# Side-chain replacements in a minibinder for an acyl carrier protein

The starting design is a helical minibinder of 89 residues, modelled against an acyl carrier protein from Actinomycetes.

Target sequence: MTTTTVLDELRSMLVQVLDQYGLDDVEITRETSFHDDLGLESIDLVTLGSLLVEHYGEHVNLAAFLAELDIDRVIALTVGDLVDFVIARVA

Starting design: SPVLERQILEVWWEIFKTIVRIQETGKGERELQEIIDELREHKRRTVKAALAAGRGPQGGSFTDAELREILRVLRQYLAQLEALLRAAQ

Here is the predicted structure of the unmutated complex.
């Protein structure tokens, strides 16, 4: 599974999350931050975690990944960080 | 205010950790989903208010009174989640 494929799949999941808020036309790159750029809070990480399990399986456990981070690192989390996390679990 | 904004971030982080702990028990799943749905609706209303005011989805130009109200509501949900976790353990 390639980096580009994973980014495209995560972009699709994030579009679903953002759509519930009526947000469209959002640019998503590896450098995009969840909090500062997309306005996502931790409740959205719960939703994203469910989408990840649905698509990749239960071994892609976002909660376990985040449990190793402090709040400041979570606030700084980018889409690229999540791409790397997924690749590490599905490769 | 930066203080109120930080407190809101901290409460969201506590909410996340508490949800994860409840999920790990395997109990109270219906009650958890109801609280999650209410939190999503609260977030939806907050984003709608920010967009109506011409702001980004974070609502970075909310007044301190608005931030205090957001914080009050989030703390109520955190208390509900903490009670659910205690009942599930």
């Amino acid at each position: 599974m390639t980096t580009t494929t994973v980014l495209d799949e995560l972009r699709s999941m994030l579009v679903q999350v953002l759509d519930q808020y009526g947000l469209d036309d959002v640019e998503i790159t590896r450098e995009t931050s969840f909090h500062d750029d997309l306005g996502l809070e931790s409740i959205d990480l719960v939703t994203l975690g469910s989408l990840l399990v649905e698509h990749y399986g239960e071994h892609v456990n976002l909660a376990a990944f985040l449990a190793e981070l402090d709040i400041d690192r979570v606030i700084a989390l980018t889409v690229g960080d999540l791409v790397d996390f997924v690749i590490a679990r599905v490769a | 205010s930066p203080v109120l904004e930080r407190q809101i971030l901290e409460v969201w982080w506590e909410i996340f950790k508490t949800i994860v702990r409840i999920q790990e028990t395997g109990k109270g799943e219906r009650e958890l989903q109801e609280i999650i749905d209410e939190l999503r609706e609260h977030k939806r209303r907050t984003v709608k208010a920010a967009l109506a005011a011409g702001r980004g989805p974070q609502g970075g130009s909310f007044t301190d009174a608005e931030l205090r109200e957001i914080l009050r509501v989030l703390r109520q949900y955190l208390a509900q989640l903490e009670a659910l976790l205690r009942a599930a353990q």

The binder's first helix lays Trp12 against target Glu41, Ser42 and Ile43, while binder Trp13 and Phe16 cover a largely nonpolar surface that includes target Leu66 and Ile71. Binder Arg6 forms a salt bridge with target Asp72. From the second helix, binder Lys43 pairs with target Asp44, and its neighbours gather around target Tyr21. The following loop reaches target Leu23 and Asp36.

Every structure and binding effect described here is a computational prediction, not a measurement. Each step makes replacements in the parent sequence, meaning the best binder so far.

## Step 1: p.Trp12Tyr and p.Phe16Leu

Here p.Trp12Tyr with p.Phe16Leu raises predicted binding. Binder Tyr12 retains contact with target Glu41 and Ile43 and the backbone hydrogen bond to Ser42. Binder Leu16 stays against target Ser42, Ala63 and Leu66 but gives up Leu45 and Val46. Smaller side chains may let the helix settle better, as binder Lys17 now reaches target Ala67. Both replacements enter the parent sequence.

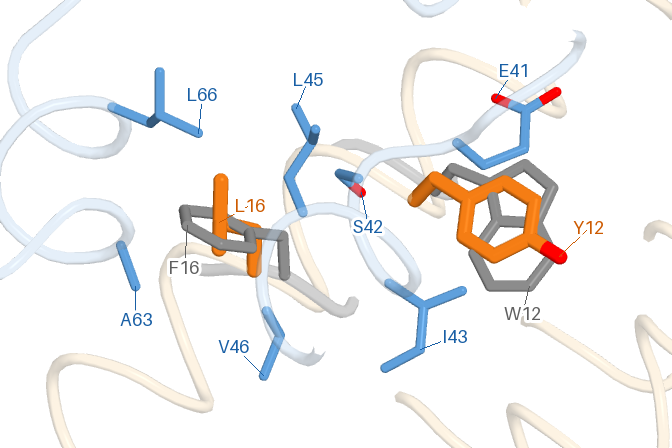
The sites of p.Trp12Tyr and p.Phe16Leu, with old side chains gray, new ones orange and target residues, including Glu41, Ile43 and Leu66, blue. Here and below, any dashes link polar atoms that lie close in one sampled model; the discussion ignores those that don't recur across predictions.

## Step 2: p.Tyr12Lys, p.Leu16Ile and p.Arg44Glu

The outcome of p.Tyr12Lys, p.Leu16Ile and p.Arg44Glu is a large loss of predicted binding. Binder Lys12 gains a salt bridge to target Glu41 but leaves Ile43. Binder Ile16 trades target Ala63 for Val46, and binder Glu44 loses target Gln20. Uncovering nonpolar surface may hurt, as may bringing a carboxylate to an acidic target.

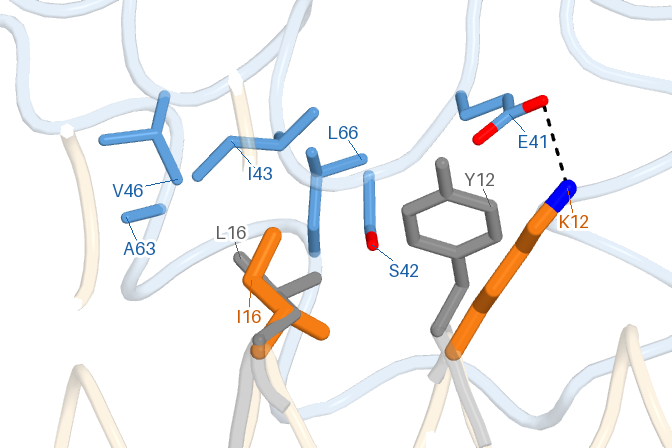
The replacements p.Tyr12Lys and p.Leu16Ile beside target Glu41, Ile43, Val46 and Leu66.

## Step 3: p.Trp13Tyr, p.Gln58Phe and p.Gln80Glu

The combination of p.Trp13Tyr, p.Gln58Phe and p.Gln80Glu is about neutral for predicted affinity. Binder Tyr13 adds a hydrogen bond to the target Leu69 backbone and a contact with Val74. Binder Phe58 lies along target Asp37 to Gly39 but loses the hydrogen bond to the Asp36 backbone, so gains and losses may cancel. Binder position 80 stays outside the interface. The parent sequence is retained.

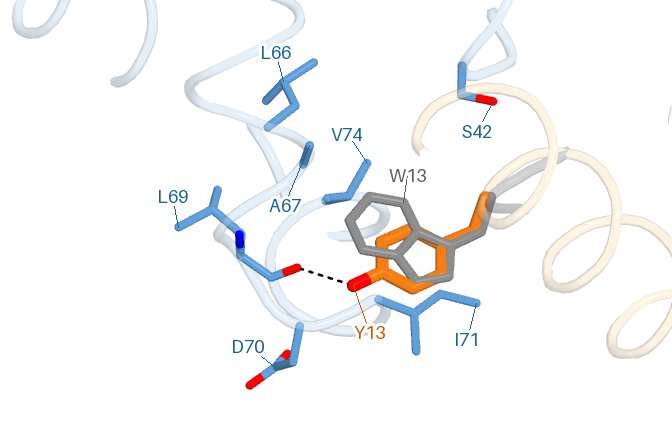
The replacement p.Trp13Tyr beside target Leu69, Ile71 and Val74.

## Step 4: p.Trp13Tyr, p.Arg40Lys and p.Gln58Phe

Here p.Trp13Tyr, p.Arg40Lys and p.Gln58Phe keep modelled binding steady. The aromatic residues repeat their contacts from step 3. Binder Arg40 rests against target Thr47, whereas lysine only grazes that area, which suggests that the arginine contact is worth little. Nothing is carried forward.

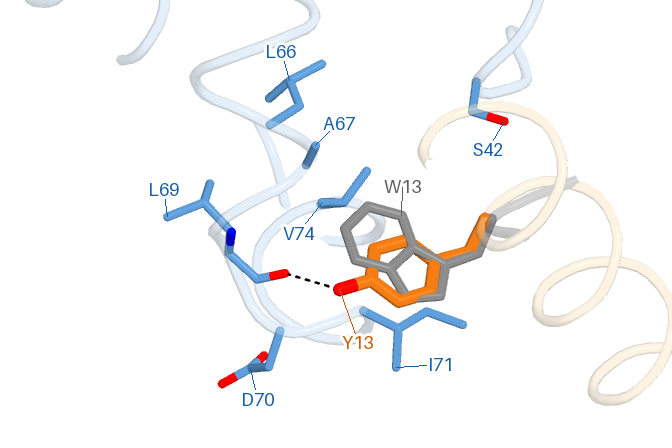
The site of p.Trp13Tyr, with target Leu66, Leu69 and Asp70.

## Step 5: p.Arg40Val

The outcome of p.Arg40Val is a gain in predicted binding. Binder position 40 shifts its contact from target Thr47 to Tyr21, and binder Ile19 regains target Val46. Because this replacement comes alone, the gain belongs to it. A compact nonpolar group probably costs less to hold here than a long, charged one. Val40 joins the parent sequence.

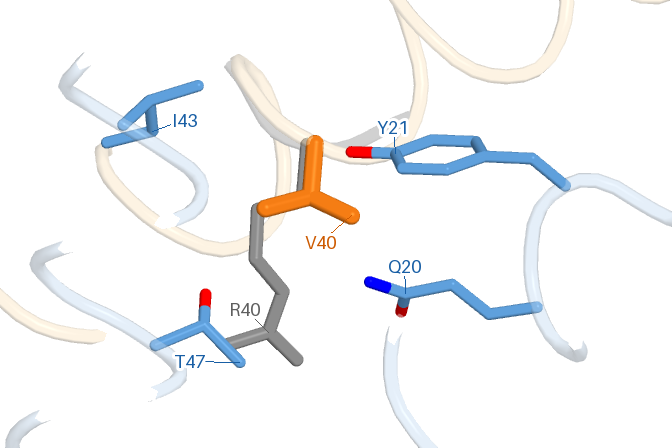
The replacement p.Arg40Val among target Gln20, Tyr21, Ile43 and Thr47.

## Step 6: p.Glu10Phe, p.Lys17Met and p.Gln58Asn

Together, p.Glu10Phe, p.Lys17Met and p.Gln58Asn reduce computed affinity. Binder Phe10 and Met17 keep the same target partners, Ile71 and Ala67 respectively. Binder Asn58 loses the hydrogen bond that glutamine now makes to the target Asp37 backbone, perhaps because it is one methylene shorter. Binder Val20 also parts from target Ala64, and no single cause can be assigned.

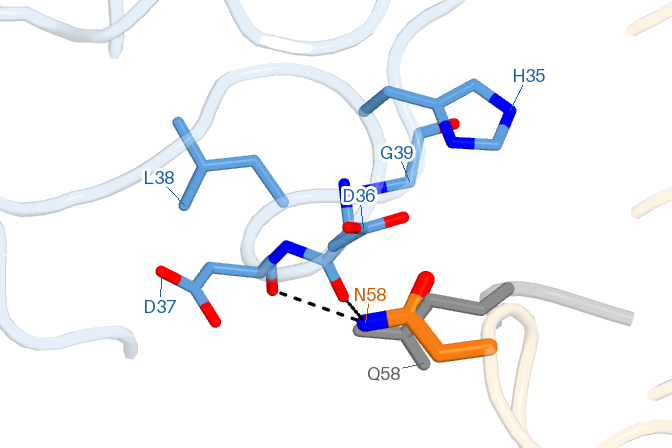
The replacement p.Gln58Asn beside target His35 to Gly39.

## Step 7: p.Leu16Trp and p.Lys17Leu

Here p.Leu16Trp with p.Lys17Leu lowers predicted binding. Binder Trp16 reaches target Leu45 and Val46, as the original phenylalanine does, but binder positions 17 and 20 both lose target Ala67. The bulky ring may prop this part of the helix away from the surface.

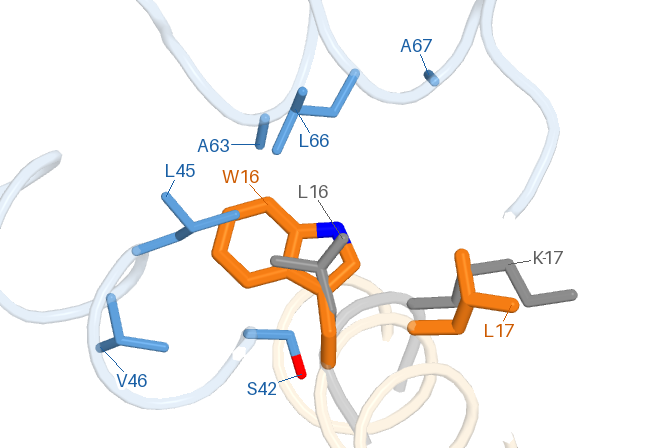
The replacements p.Leu16Trp and p.Lys17Leu near target Leu45, Val46 and Ala67.

## Step 8: p.Trp13Tyr and p.Lys43Arg

The outcome of p.Trp13Tyr and p.Lys43Arg is no real change in expected binding. Binder Tyr13 again bonds to the target Leu69 backbone. Binder Arg43 preserves the salt bridge to target Asp44 and the hydrogen bond to the Gly39 backbone. Lost nonpolar contacts at binder Ile19, Ile36 and Val40 may offset any benefit, and the parent sequence stands.

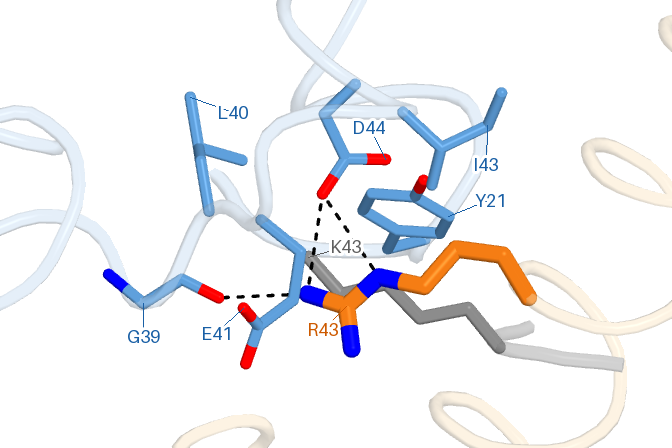
The replacement p.Lys43Arg beside target Tyr21, Gly39 and Asp44.

## Step 9: p.Trp13Tyr, p.Leu39Val and p.Gly59Leu

The set p.Trp13Tyr, p.Leu39Val and p.Gly59Leu enhances predicted affinity. Binder Tyr13 bonds to the target Leu69 backbone and touches Val74, binder Val39 keeps target Ile43, and binder Leu59 brushes target His35 and Glu41. Binder Lys48 and Leu51 also pick up target Tyr21 and Leu23, respectively. Since earlier combinations with Tyr13 are neutral, its companions plausibly matter, though neither is tested alone. All three enter the parent sequence.

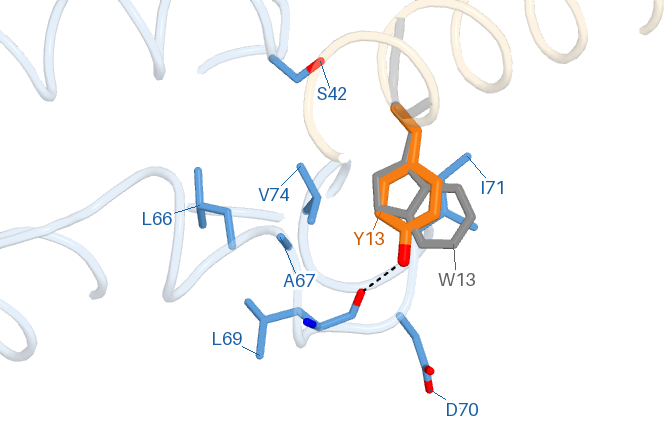
The replacement p.Trp13Tyr facing target Leu69, Asp70, Ile71 and Val74.

## Step 10: p.Arg6Pro, p.Tyr12Leu and p.Lys43Asn

Here p.Arg6Pro, p.Tyr12Leu and p.Lys43Asn sharply lower modelled binding. Binder Pro6 loses the salt bridge to target Asp72 and may distort its own helix. Binder Asn43 hydrogen-bonds to target Tyr21 and Asp44 but offers no positive charge. Binder Leu12 keeps the partners of tyrosine, so the lost charge pairs are the likelier explanation.

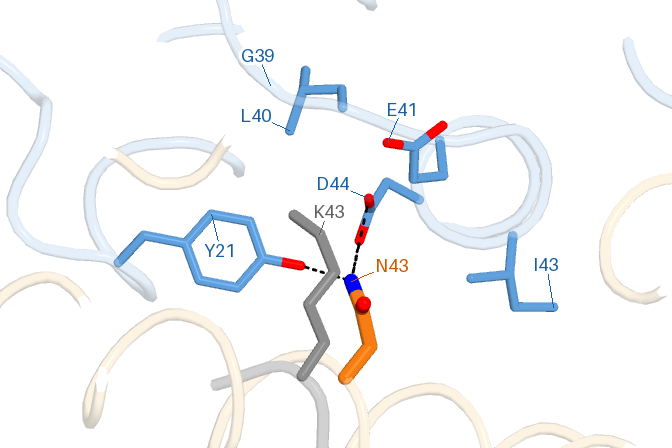
The replacement p.Lys43Asn near target Tyr21, Ile43 and Asp44.

## Step 11: p.Lys43Arg and p.Lys48Thr

The outcome of p.Lys43Arg and p.Lys48Thr is a loss of predicted binding. Binder Arg43 still pairs with target Asp44, but the short binder Thr48 scarcely reaches target Tyr21. Binder Ile19 and Gln58 also lose their holds on target Val46 and Asp37. Step 8 tolerates the arginine, which casts suspicion on threonine, although the backgrounds differ.

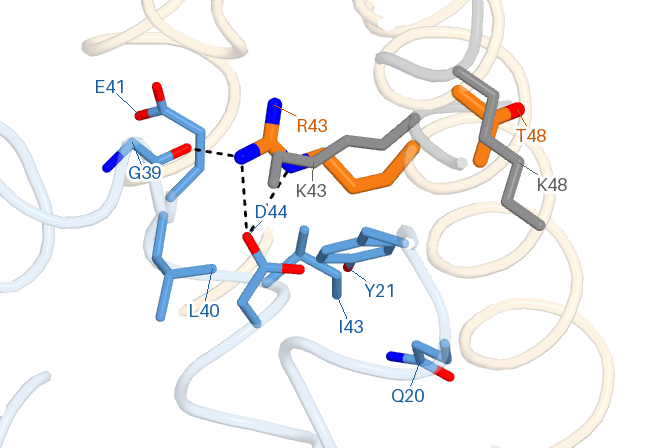
The replacements p.Lys43Arg and p.Lys48Thr around target Tyr21 and Asp44.

## Step 12: p.Arg6Glu, p.Lys43Ile and p.Arg44His

Together, p.Arg6Glu, p.Lys43Ile and p.Arg44His greatly reduce computed affinity. The salt bridges to target Asp72 and Asp44 vanish, along with the hydrogen bond to the Gly39 backbone. Binder His44 stays against target Gln20 and Tyr21. As in step 10, leaving the aspartates unpaired appears costly.

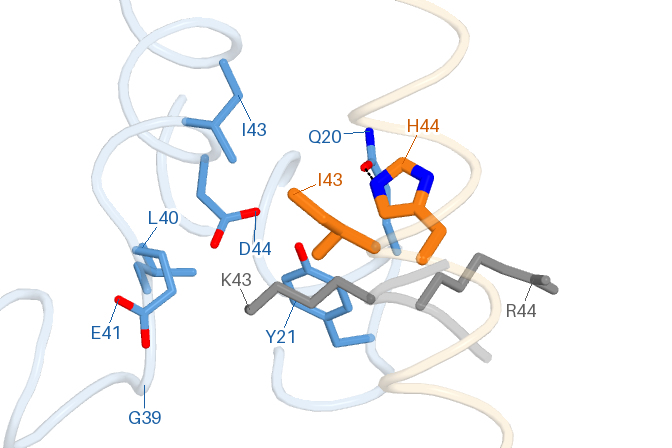
The replacements p.Lys43Ile and p.Arg44His beside target Gln20, Tyr21 and Asp44.

## Step 13: p.Tyr12Arg and p.Pro57Tyr

Here p.Tyr12Arg with p.Pro57Tyr strongly lowers predicted binding. Binder Arg12 forms a salt bridge with target Glu41 but loses Ile43 and the backbone bond to Ser42. Binder Tyr57 adds a hydrogen bond to the target Leu38 backbone, though removing proline may loosen the loop. The resemblance to step 2 suggests that charge at binder position 12 cannot make up for lost nonpolar contact.

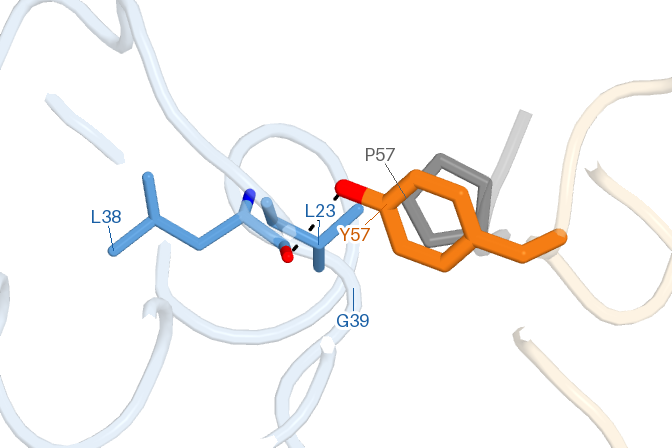
The replacement p.Pro57Tyr beside target Leu23, Leu38 and Gly39.

## Step 14: p.Arg44Lys and p.Leu59Phe

The outcome of p.Arg44Lys and p.Leu59Phe is essentially unchanged predicted binding. Binder Lys44 remains against target Gln20 and Tyr21 without the hydrogen bond to the Gln20 backbone. Binder Phe59 sits more fully on target His35 and Glu41, which may compensate. Neither is kept.

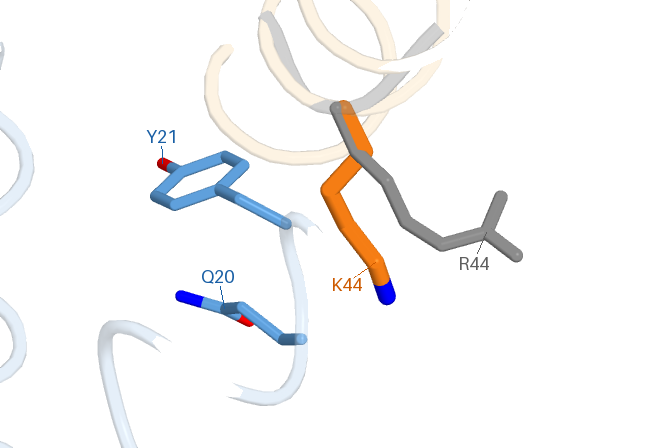
The replacement p.Arg44Lys next to target Gln20 and Tyr21.

## Step 15: p.Glu29Arg, p.Val40Arg and p.Lys43Arg

The set p.Glu29Arg, p.Val40Arg and p.Lys43Arg reduces expected affinity. Binder Arg29 has no lasting target contact, binder Arg43 keeps its salt bridge, and binder Arg40 hydrogen-bonds to target Thr47. Binder Ile19 loses target Val46. Reversing step 5 is a plausible cause, and extra positive charge does not automatically help against an acidic protein.

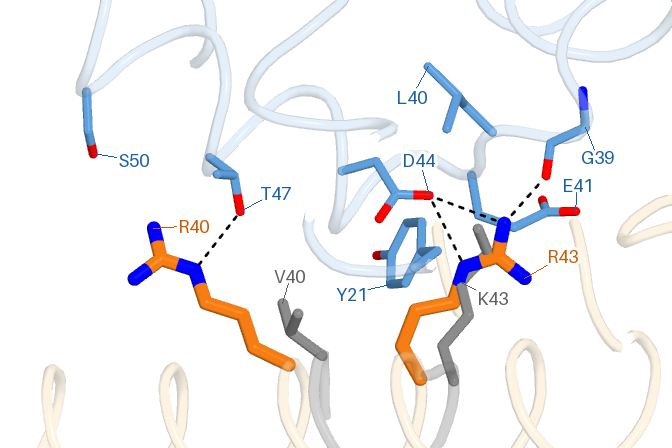
The replacements p.Val40Arg and p.Lys43Arg near target Tyr21, Asp44 and Thr47.

## Step 16: p.Tyr13His and p.Gln58Leu

Here p.Tyr13His and p.Gln58Leu keep predicted binding steady. Binder His13 retains target Ile71 and the bond to the Leu69 backbone while giving up Asp70 and Val74. Binder Leu58 loses the bond to the target Asp37 backbone, so that bond alone probably does not explain step 6. The parent sequence is unchanged.

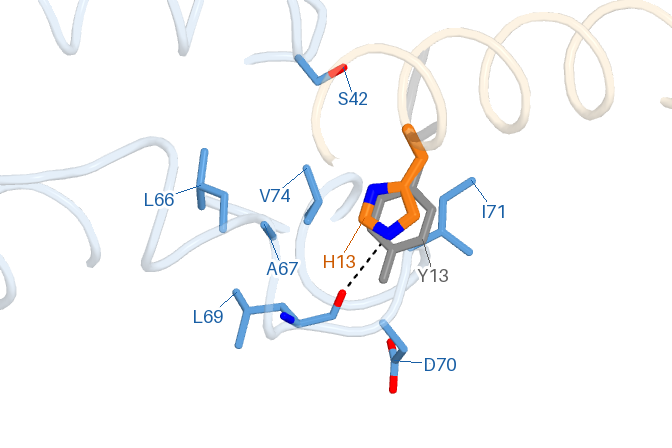
The replacement p.Tyr13His beside target Leu69, Ile71 and Val74.

## Step 17: p.Tyr13Leu and p.Lys43Phe

The outcome of p.Tyr13Leu and p.Lys43Phe is a large loss of modelled binding. Binder Leu13 touches target Ile71 and Val74 but cannot bond to the Leu69 backbone. Binder Phe43 lies against target Tyr21 and Asp44 with neither the salt bridge nor the bond to Gly39. Covering a carboxylate with a nonpolar ring is probably unfavorable.

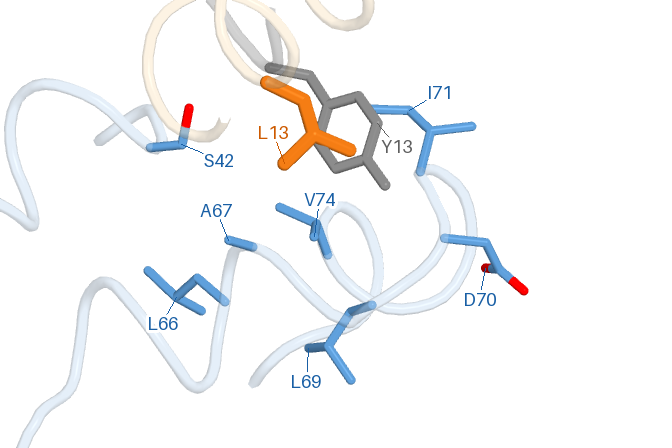
The replacement p.Tyr13Leu near target Leu69, Ile71 and Val74.

## The best design

The parent sequence from step 9 ranks highest, with a confidently modelled interface and far better predicted binding than the start. It carries p.Trp12Tyr, p.Trp13Tyr, p.Phe16Leu, p.Leu39Val, p.Arg40Val and p.Gly59Leu.

Final sequence: SPVLERQILEVYYEILKTIVRIQETGKGERELQEIIDEVVEHKRRTVKAALAAGRGPQLGSFTDAELREILRVLRQYLAQLEALLRAAQ

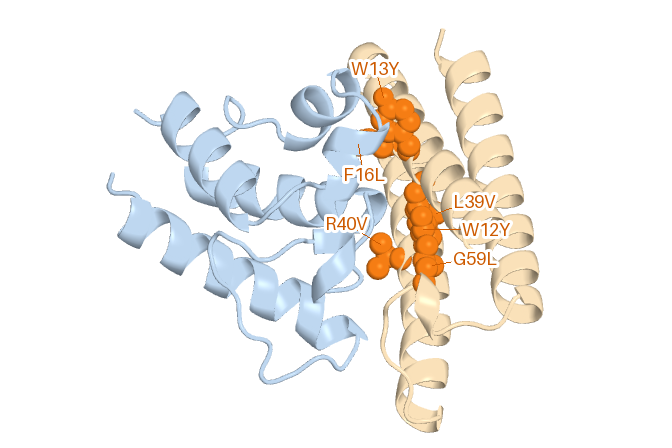
The whole final complex, with the target pale blue, the binder pale orange and side chains that differ from the start as orange spheres.

## What this target wants from a binder

The predictions favor precisely placed positive charge: binder Arg6 opposite target Asp72, and binder Lys43 opposite target Asp44 and the Gly39 backbone. Every variant without a positive residue at binder position 43 fares much worse, though each carries other replacements. Arginine there preserves the pairing but shows no advantage.

Along the first helix, they favor binder Tyr12 covering target Ile43, a hydrogen-bonding ring such as tyrosine or histidine at binder position 13 facing the target Leu69 backbone, and a medium-sized leucine at binder position 16 against target Ala63 and Leu66. On the second helix, valine is preferred to arginine at binder position 40, the only preference tested in isolation. Binder positions 58 and 59 appear more permissive.

The predictions argue against long cationic side chains at binder position 12, proline or glutamate at 6, great bulk at 16 and uncharged residues at 43. A new salt bridge seems a poor trade when it sacrifices nonpolar contact.